User: The target is a bacterial integron gene cassette protein: MNYKVKLSLIVRDVDKTCFCSGSKELNLPFAPFSGLRLHEEMQVYTLAAVGWADHEQCFYGSIEISEELLPDGDLIDMDFLVETAKSTGWVGFNKIHKAQV

The starting design is a nanobody: QVQLVESGGGLVQAGGSLRLSCAASGFVSSIYNIAWFRRAPGKEREFVAAIIRFTGSIFYTDSVKGRFTISRDHAKNTVSLQMNSLRPEDTAVYYCATELYGEDGEYWGQGTRVTVSA

Predicted complex (target, then binder):
Amino acid sequence: MNYKVKLSLIVRDVDKTCFCSGSKELNLPFAPFSGLRLHEEMQVYTLAAVGWADHEQCFYGSIEISEELLPDGDLIDMDFLVETAKSTGWVGFNKIHKAQV
Amino acid sequence: QVQLVESGGGLVQAGGSLRLSCAASGFVSSIYNIAWFRRAPGKEREFVAAIIRFTGSIFYTDSVKGRFTISRDHAKNTVSLQMNSLRPEDTAVYYCATELYGEDGEYWGQGTRVTVSA
Repeated sequence: MNYKVKLSLIVRDVDKTCFCSGSKELNLPFAPFSGLRLHEEMQVYTLAAVGWADHEQCFYGSIEISEELLPDGDLIDMDFLVETAKSTGWVGFNKIHKAQV
Repeated sequence: QVQLVESGGGLVQAGGSLRLSCAASGFVSSIYNIAWFRRAPGKEREFVAAIIRFTGSIFYTDSVKGRFTISRDHAKNTVSLQMNSLRPEDTAVYYCATELYGEDGEYWGQGTRVTVSA
């Protein structure tokens, strides 16, 4: 038995000055839950919130990730995170929303 | 498939308040965020605030943080923007926009005009 799951992915920069978002639909052999780690090819996504939409008979989930400054000084930046997500079927990320000072 | 209607704009003096509303209809169950943008005369649209549907995470641009509050009405598929301590620089057409699960674009309302007089 498979559960339909609709996920959103929010990507933020390290300084929290901008974000972009995308989504993915998948089927799981079990009901998703908050804290579930979804292992993909080059990224692990942790579900922050999960809800059931009874009228649609599916689960909804949200994931938030951010840029990461590694100990050696390399930055896992927003472009890398978005391209990684797109490589495994996430869609969207069409507009980066910037905060202006 | 999704229609957004903004309301609540008008003329207000600096220091005053306005409350904008964004009502969504159509395929509203597929919405995963709702955001407010604004366009001042002669400028590009800029992000103002957003709320993420299921996490409730809220984002603000720095210039409105502490003055504007985004909220949603769970029963009515509406999102509001409470704008306090308004400044002339907040004068703009305010748009709500949304993104849908599985789609590669955004839906936009027609906008509501806010004018803040000195």

How does it sit on the target?

Advisor: The modelling gives it no reliable placement, so its contacts are unknown. Every structure and change in binding here is predicted, not measured. Residues are numbered sequentially along each chain, not by an antibody scheme. Each trial mutates the best design so far, called the parent.

User: The first trial is Y32R+Y101R, replacing tyrosines in the binder's CDR1 and CDR3 loops. How does this variant bind compared with the parent?

Advisor: It is predicted to bind more weakly. It also lacks a reliable placement, so no contacts explain the drop, and neither arginine can be singled out.

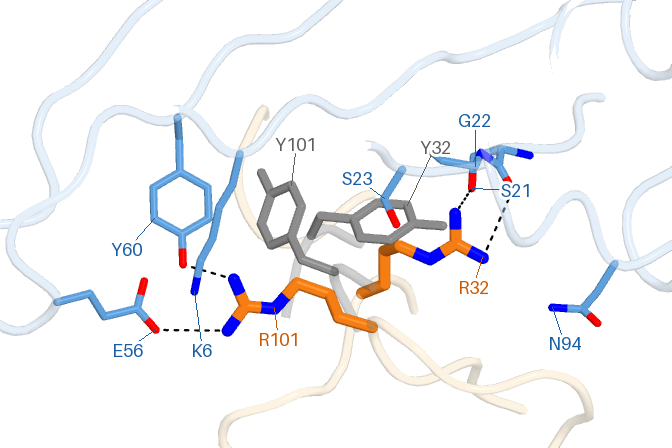
Y32R+Y101R near target K6, S21, E56 and Y60, with old side chains gray, new ones orange and target residues blue. Only one of the repeated predictions is pictured each time, with dashes for its possible hydrogen bonds; a bond that most other predictions lack is treated as absent in the text.

User: Might F59E+E103M, adding an acid to CDR2 and removing one from CDR3, bind more poorly?

Advisor: Yes, poorer binding is expected. The binder still settles nowhere in particular, leaving the cause open.

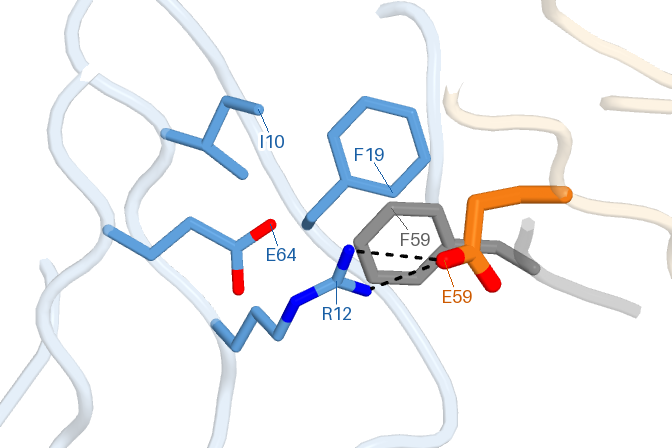
F59E beside target I10, R12, F19 and E64.

User: Y101I+E103F makes CDR3 more hydrophobic. Is it true that binding would be unaffected?

Advisor: Yes, it is predicted to be essentially unaffected, and the start remains the parent. Binder I101 rests against target K6, while F103 finds no lasting partner.

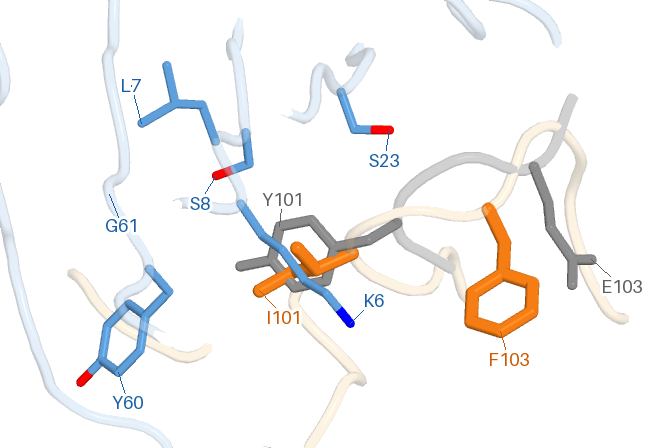
Y101I+E103F with target K6, L7, S8, S23 and Y60.

User: Y32A+I52F shrinks a CDR1 side chain and puts an aromatic ring in CDR2. Would it tighten or loosen the grip?

Advisor: Tighten it greatly, by prediction, and this becomes the parent. Binder F52 lies against target I10, F19 and S21, while A32 only grazes target S8. The ring plausibly suits that largely hydrophobic patch of strands, and alanine may relieve crowding, but the trial cannot divide the credit.

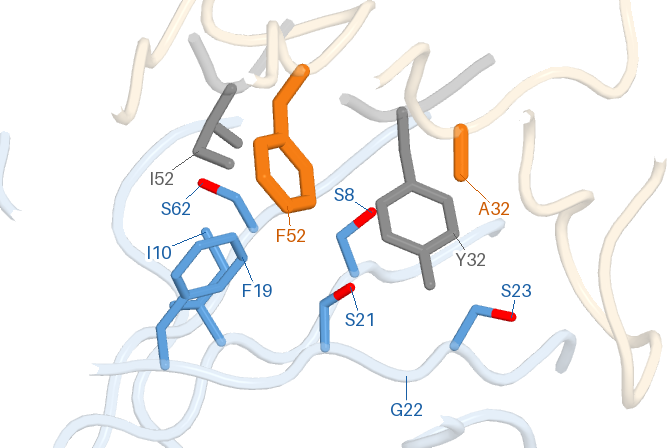
Y32A+I52F with target S8, I10, F19 and S21.

User: In this parent, binder Y101 touches target K6, L7, S8 and Y60 and hydrogen-bonds to S8. Tell me if Y101R alone compromises binding.

Advisor: Yes, predicted binding is severely compromised, and the binder loses its defined placement. A flexible, charged arginine probably cannot replace the ring's packing, especially beside the positive target K6.

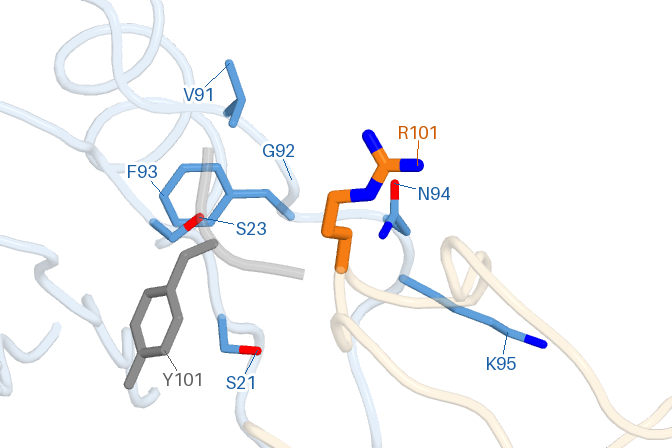
Y101R laid onto the parent's pose, with target S21, S23, F93 and N94.

User: S29 in the binder's CDR1 touches target E56, and its backbone hydrogen-bonds to target Y60. Describe how S29Y binds compared with the parent.

Advisor: Far more weakly, according to the prediction, with no dependable pose. The site may be too tight for a ring.

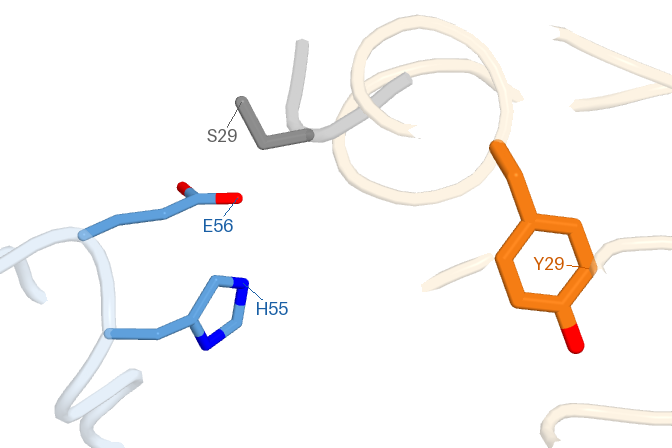
S29Y laid onto the parent's pose, near target H55 and E56.

User: Binder F54, in CDR2, leans on target Y60. Might F54H bind more poorly?

Advisor: Yes, poorer binding is expected. H54 keeps that contact and hydrogen-bonds to target E56, but the binder shifts: its T55 meets target S62 and its Y101 leaves target L7. The new bond apparently does not make up for a less hydrophobic ring and an altered fit.

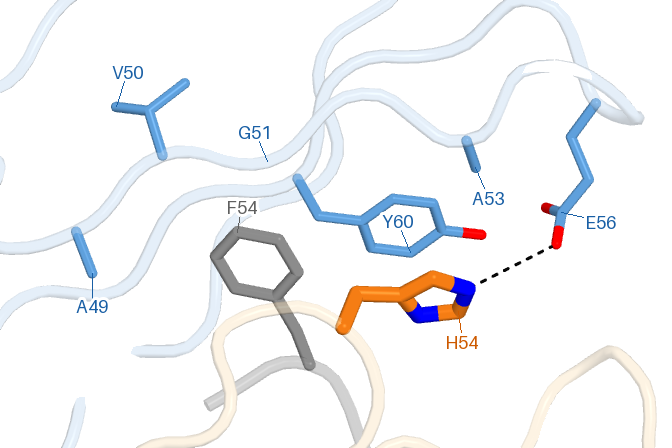
F54H with target V50, G51, E56 and Y60.

User: E99 in the binder's CDR3 hydrogen-bonds to target S21 and N94. Is it true that E99Q would leave binding unaffected?

Advisor: No, predicted binding rises, and E99Q joins the parent. Q99 bonds to both the side chain and the backbone of target S21, though no longer to N94. An amide keeps glutamate's reach but can donate hydrogen bonds as well as accept them, which likely suits this strand.

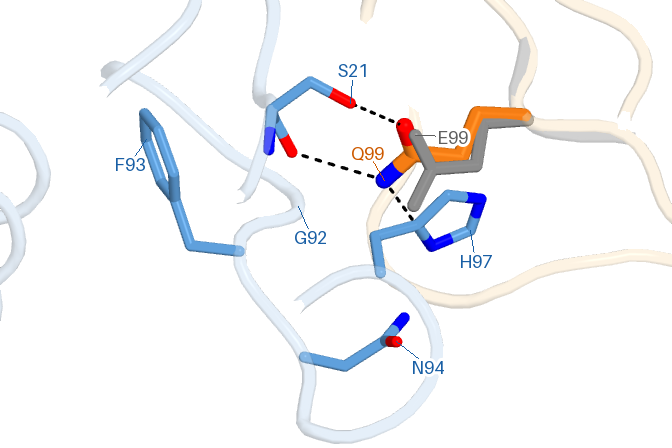
E99Q with target S21, G92, N94 and H97.

User: Binder F59 contacts target I10, R12, F19 and V101, while binder Y101 now contacts target K6, L7, S8, E25 and Y60. Would F59Y+Y101A tighten or loosen the grip?

Advisor: Loosen it greatly, in the prediction. Y59 touches target I10, F19 and E64, and A101 merely brushes target S23. The pose shifts, bringing new CDR2 contacts but separating binder S29 from target E56 and Y60, and binder F47 from target A99. Losing the ring at 101 is a plausible cause, although F59Y may contribute.

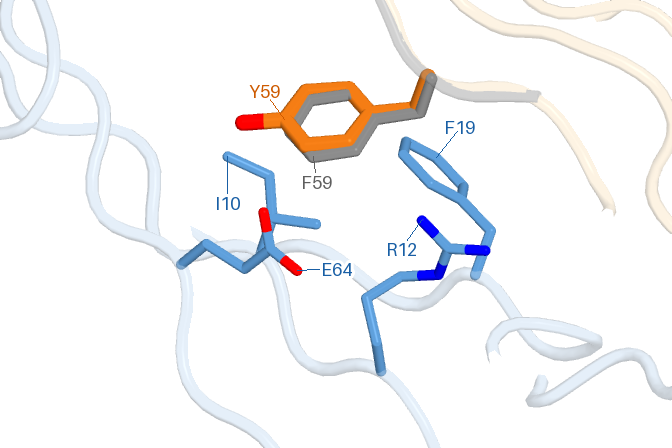
F59Y with the parent laid onto the new pose, beside target I10, R12, F19 and E64.

User: Q99S shortens the binder side chain that bonds to target S21. Tell me if it compromises binding.

Advisor: Yes, modelled binding is compromised. S99 makes no steady contact, probably because it cannot reach target S21. Binder T55 gains a contact with target S62, apparently without compensating.

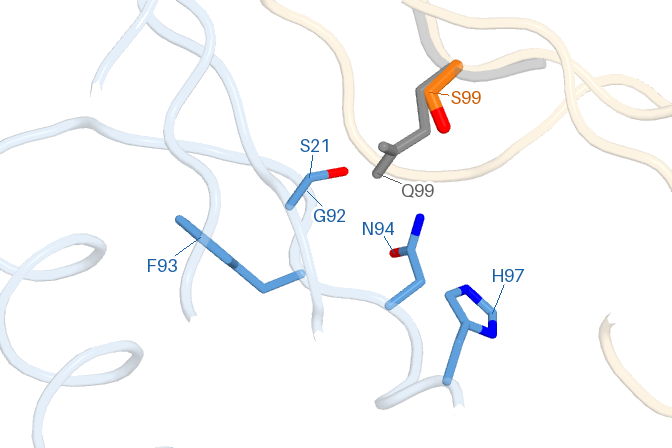
Q99S with target S21, F93 and N94.

User: Back at binder S29, next to target E56 and Y60, how does S29M compare with the parent?

Advisor: It is predicted to bind far more weakly and cannot be placed reliably. Flexible methionine fares as tyrosine does, suggesting that this position needs a small residue.

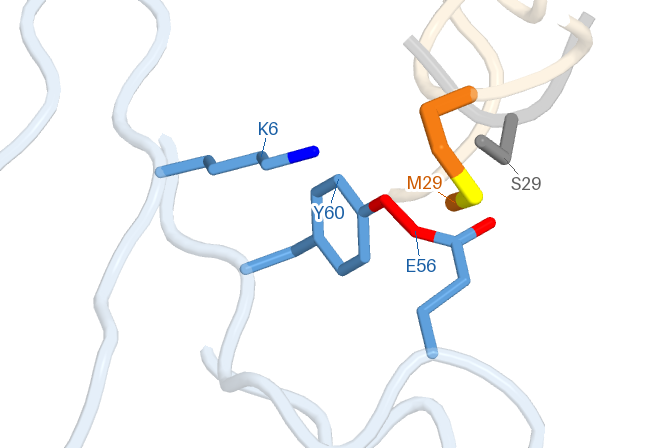
S29M laid onto the parent's pose, near target K6, E56 and Y60.

User: Binder N33 in CDR1 only skims target S21, as A50 in CDR2 does target F19. Might N33Y+A50Y bind more poorly?

Advisor: Yes, much poorer binding is expected. Y33 touches target I10 and hydrogen-bonds to S21, while Y50 touches target I10 and F19 and hydrogen-bonds to E64. However, the binder moves: its F52 loses target F19 and S21, and its F47 loses target A99. The new rings seem to compete for a surface F52 already covers.

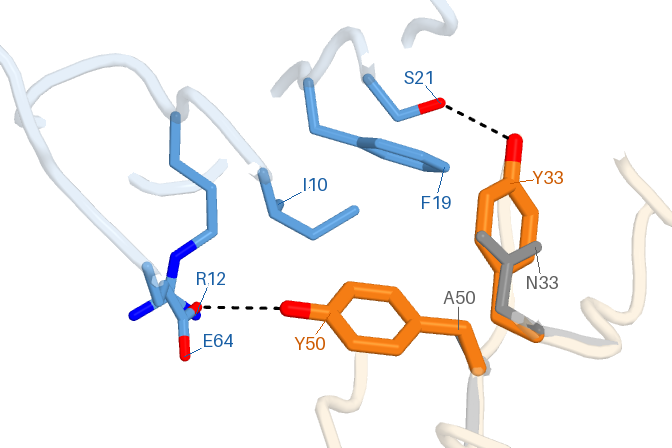
N33Y+A50Y with the parent laid onto the new pose, near target I10, F19, S21 and E64.

User: Q99Y puts a ring in place of the binder amide that holds target S21. Would binding be unaffected?

Advisor: No, predicted binding drops sharply, and no clear pose remains. Tyrosine is probably too bulky and cannot reproduce the amide's bonds.

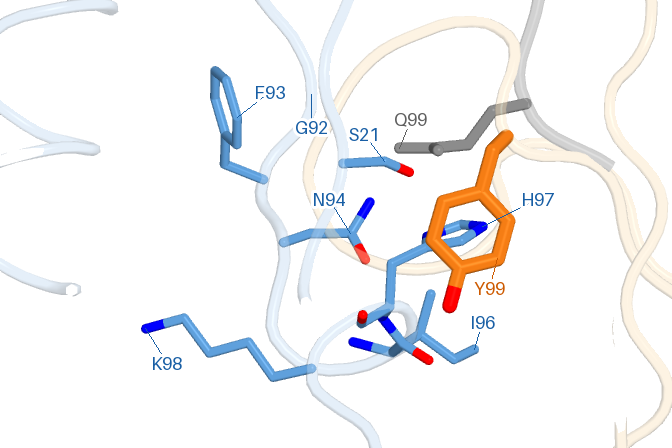
Q99Y laid onto the parent's pose, with target S21, F93, N94 and H97.

User: In CDR3, the backbone of binder G102 hydrogen-bonds to target S23, and E103 lightly touches target S23, V91 and G92. Would G102L+E103K tighten or loosen the grip?

Advisor: The modelled grip loosens greatly, leaving the placement uncertain. Leucine may disfavor a backbone shape that glycine allows, or the charge reversal may hurt. The trial does not separate them.

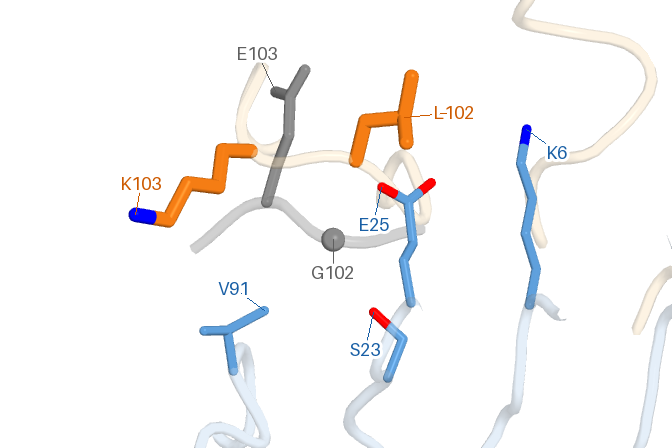
G102L+E103K laid onto the parent's pose, with target K6, S23, E25 and V91.

User: Binder S57, in CDR2, has no consistent partner on the target. Tell me if S57R compromises binding.

Advisor: It doesn't; it strengthens predicted binding and is carried forward. R57 forms a salt bridge with target E64, and binder R53 gains packing against target Y60. Reaching the acid likely outweighs the cost of lying near the target's similarly charged R12.

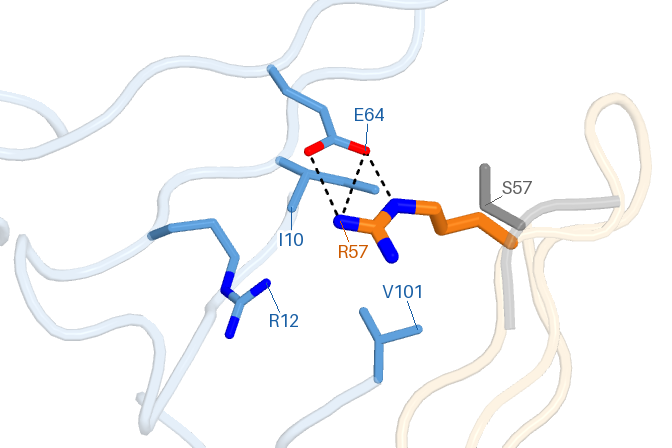
S57R with target I10, R12, E64 and V101.

User: G105 in the binder's CDR3 makes no lasting target contact. Describe how G105P binds compared with the parent.

Advisor: Far more weakly, by prediction, and without a settled pose. Direct contacts don't explain this, but proline may distort the loop by restricting its backbone.

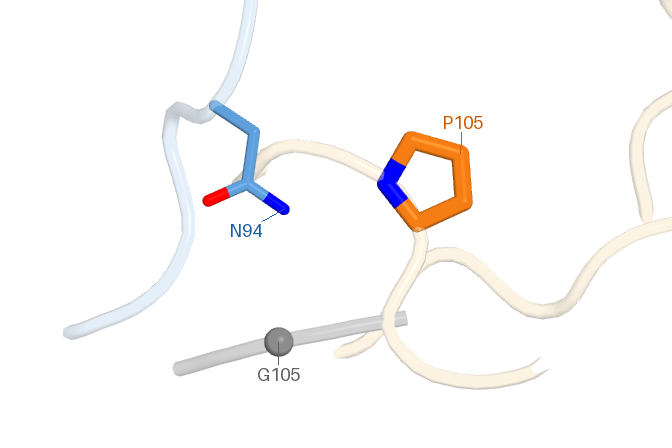
G105P laid onto the parent's pose, near target N94.

User: Binder R57 pairs with target E64, close to target R12. Might R57N bind more poorly?

Advisor: Yes, poorer binding is expected. N57 touches target I10 but forms no salt bridge. Binder T55 gains target S62, while binder F54 and D104 lose target G51 and V91, respectively. This supports the idea that length and positive charge help at 57.

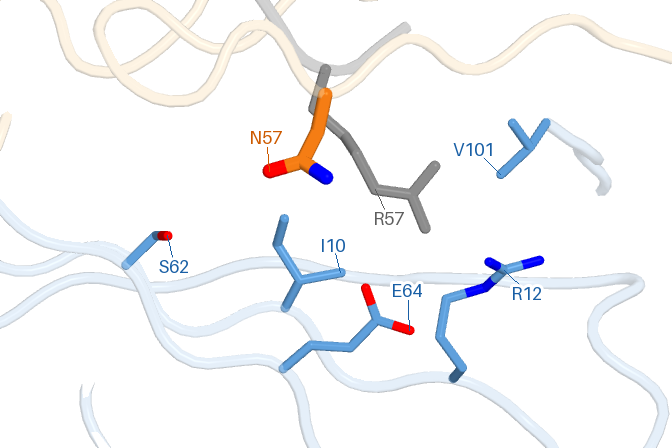
R57N with target I10, R12, S62 and E64.

User: Which design is best overall?

Advisor: The one carrying Y32A+I52F+S57R+E99Q, which has a confidently modelled interface and is predicted to bind far better than the start.

Its sequence is: QVQLVESGGGLVQAGGSLRLSCAASGFVSSIANIAWFRRAPGKEREFVAAIFRFTGRIFYTDSVKGRFTISRDHAKNTVSLQMNSLRPEDTAVYYCATQLYGEDGEYWGQGTRVTVSA

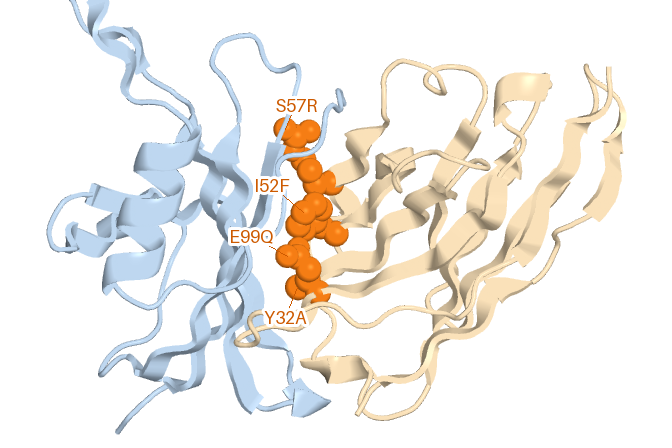
The whole final complex, with the target pale blue, the binder pale orange and side chains that differ from the start as orange spheres.

User: What does this target want from a binder?

Advisor: The predictions favor aromatic rings across its strands. Binder F52 and F59 share target I10 and F19, F54 covers target V50, G51 and Y60, and Y101 spans target K6, L7, S8, E25 and Y60. The binder's framework F37 and F47 meet target H97, though neither is tested by mutation.

Around these rings, they favor polar groups of suitable reach: glutamine at binder 99 for target S21, and arginine at 57 for target E64. Other modelled links, also untested, join binder R53 to target E56, D62 to target Q100, D104 to target G92 and E106 to target N94.

They also favor keeping the binder's S29 small and its G105 free of proline's constraint. Alanine at 32 and glycine at 102 look preferable too, though only on evidence from paired mutations. They argue against bulk at 29, serine or tyrosine at 99, histidine at 54, arginine at 101, and tyrosines at 33 and 50 together, where new contacts come at the expense of existing ones.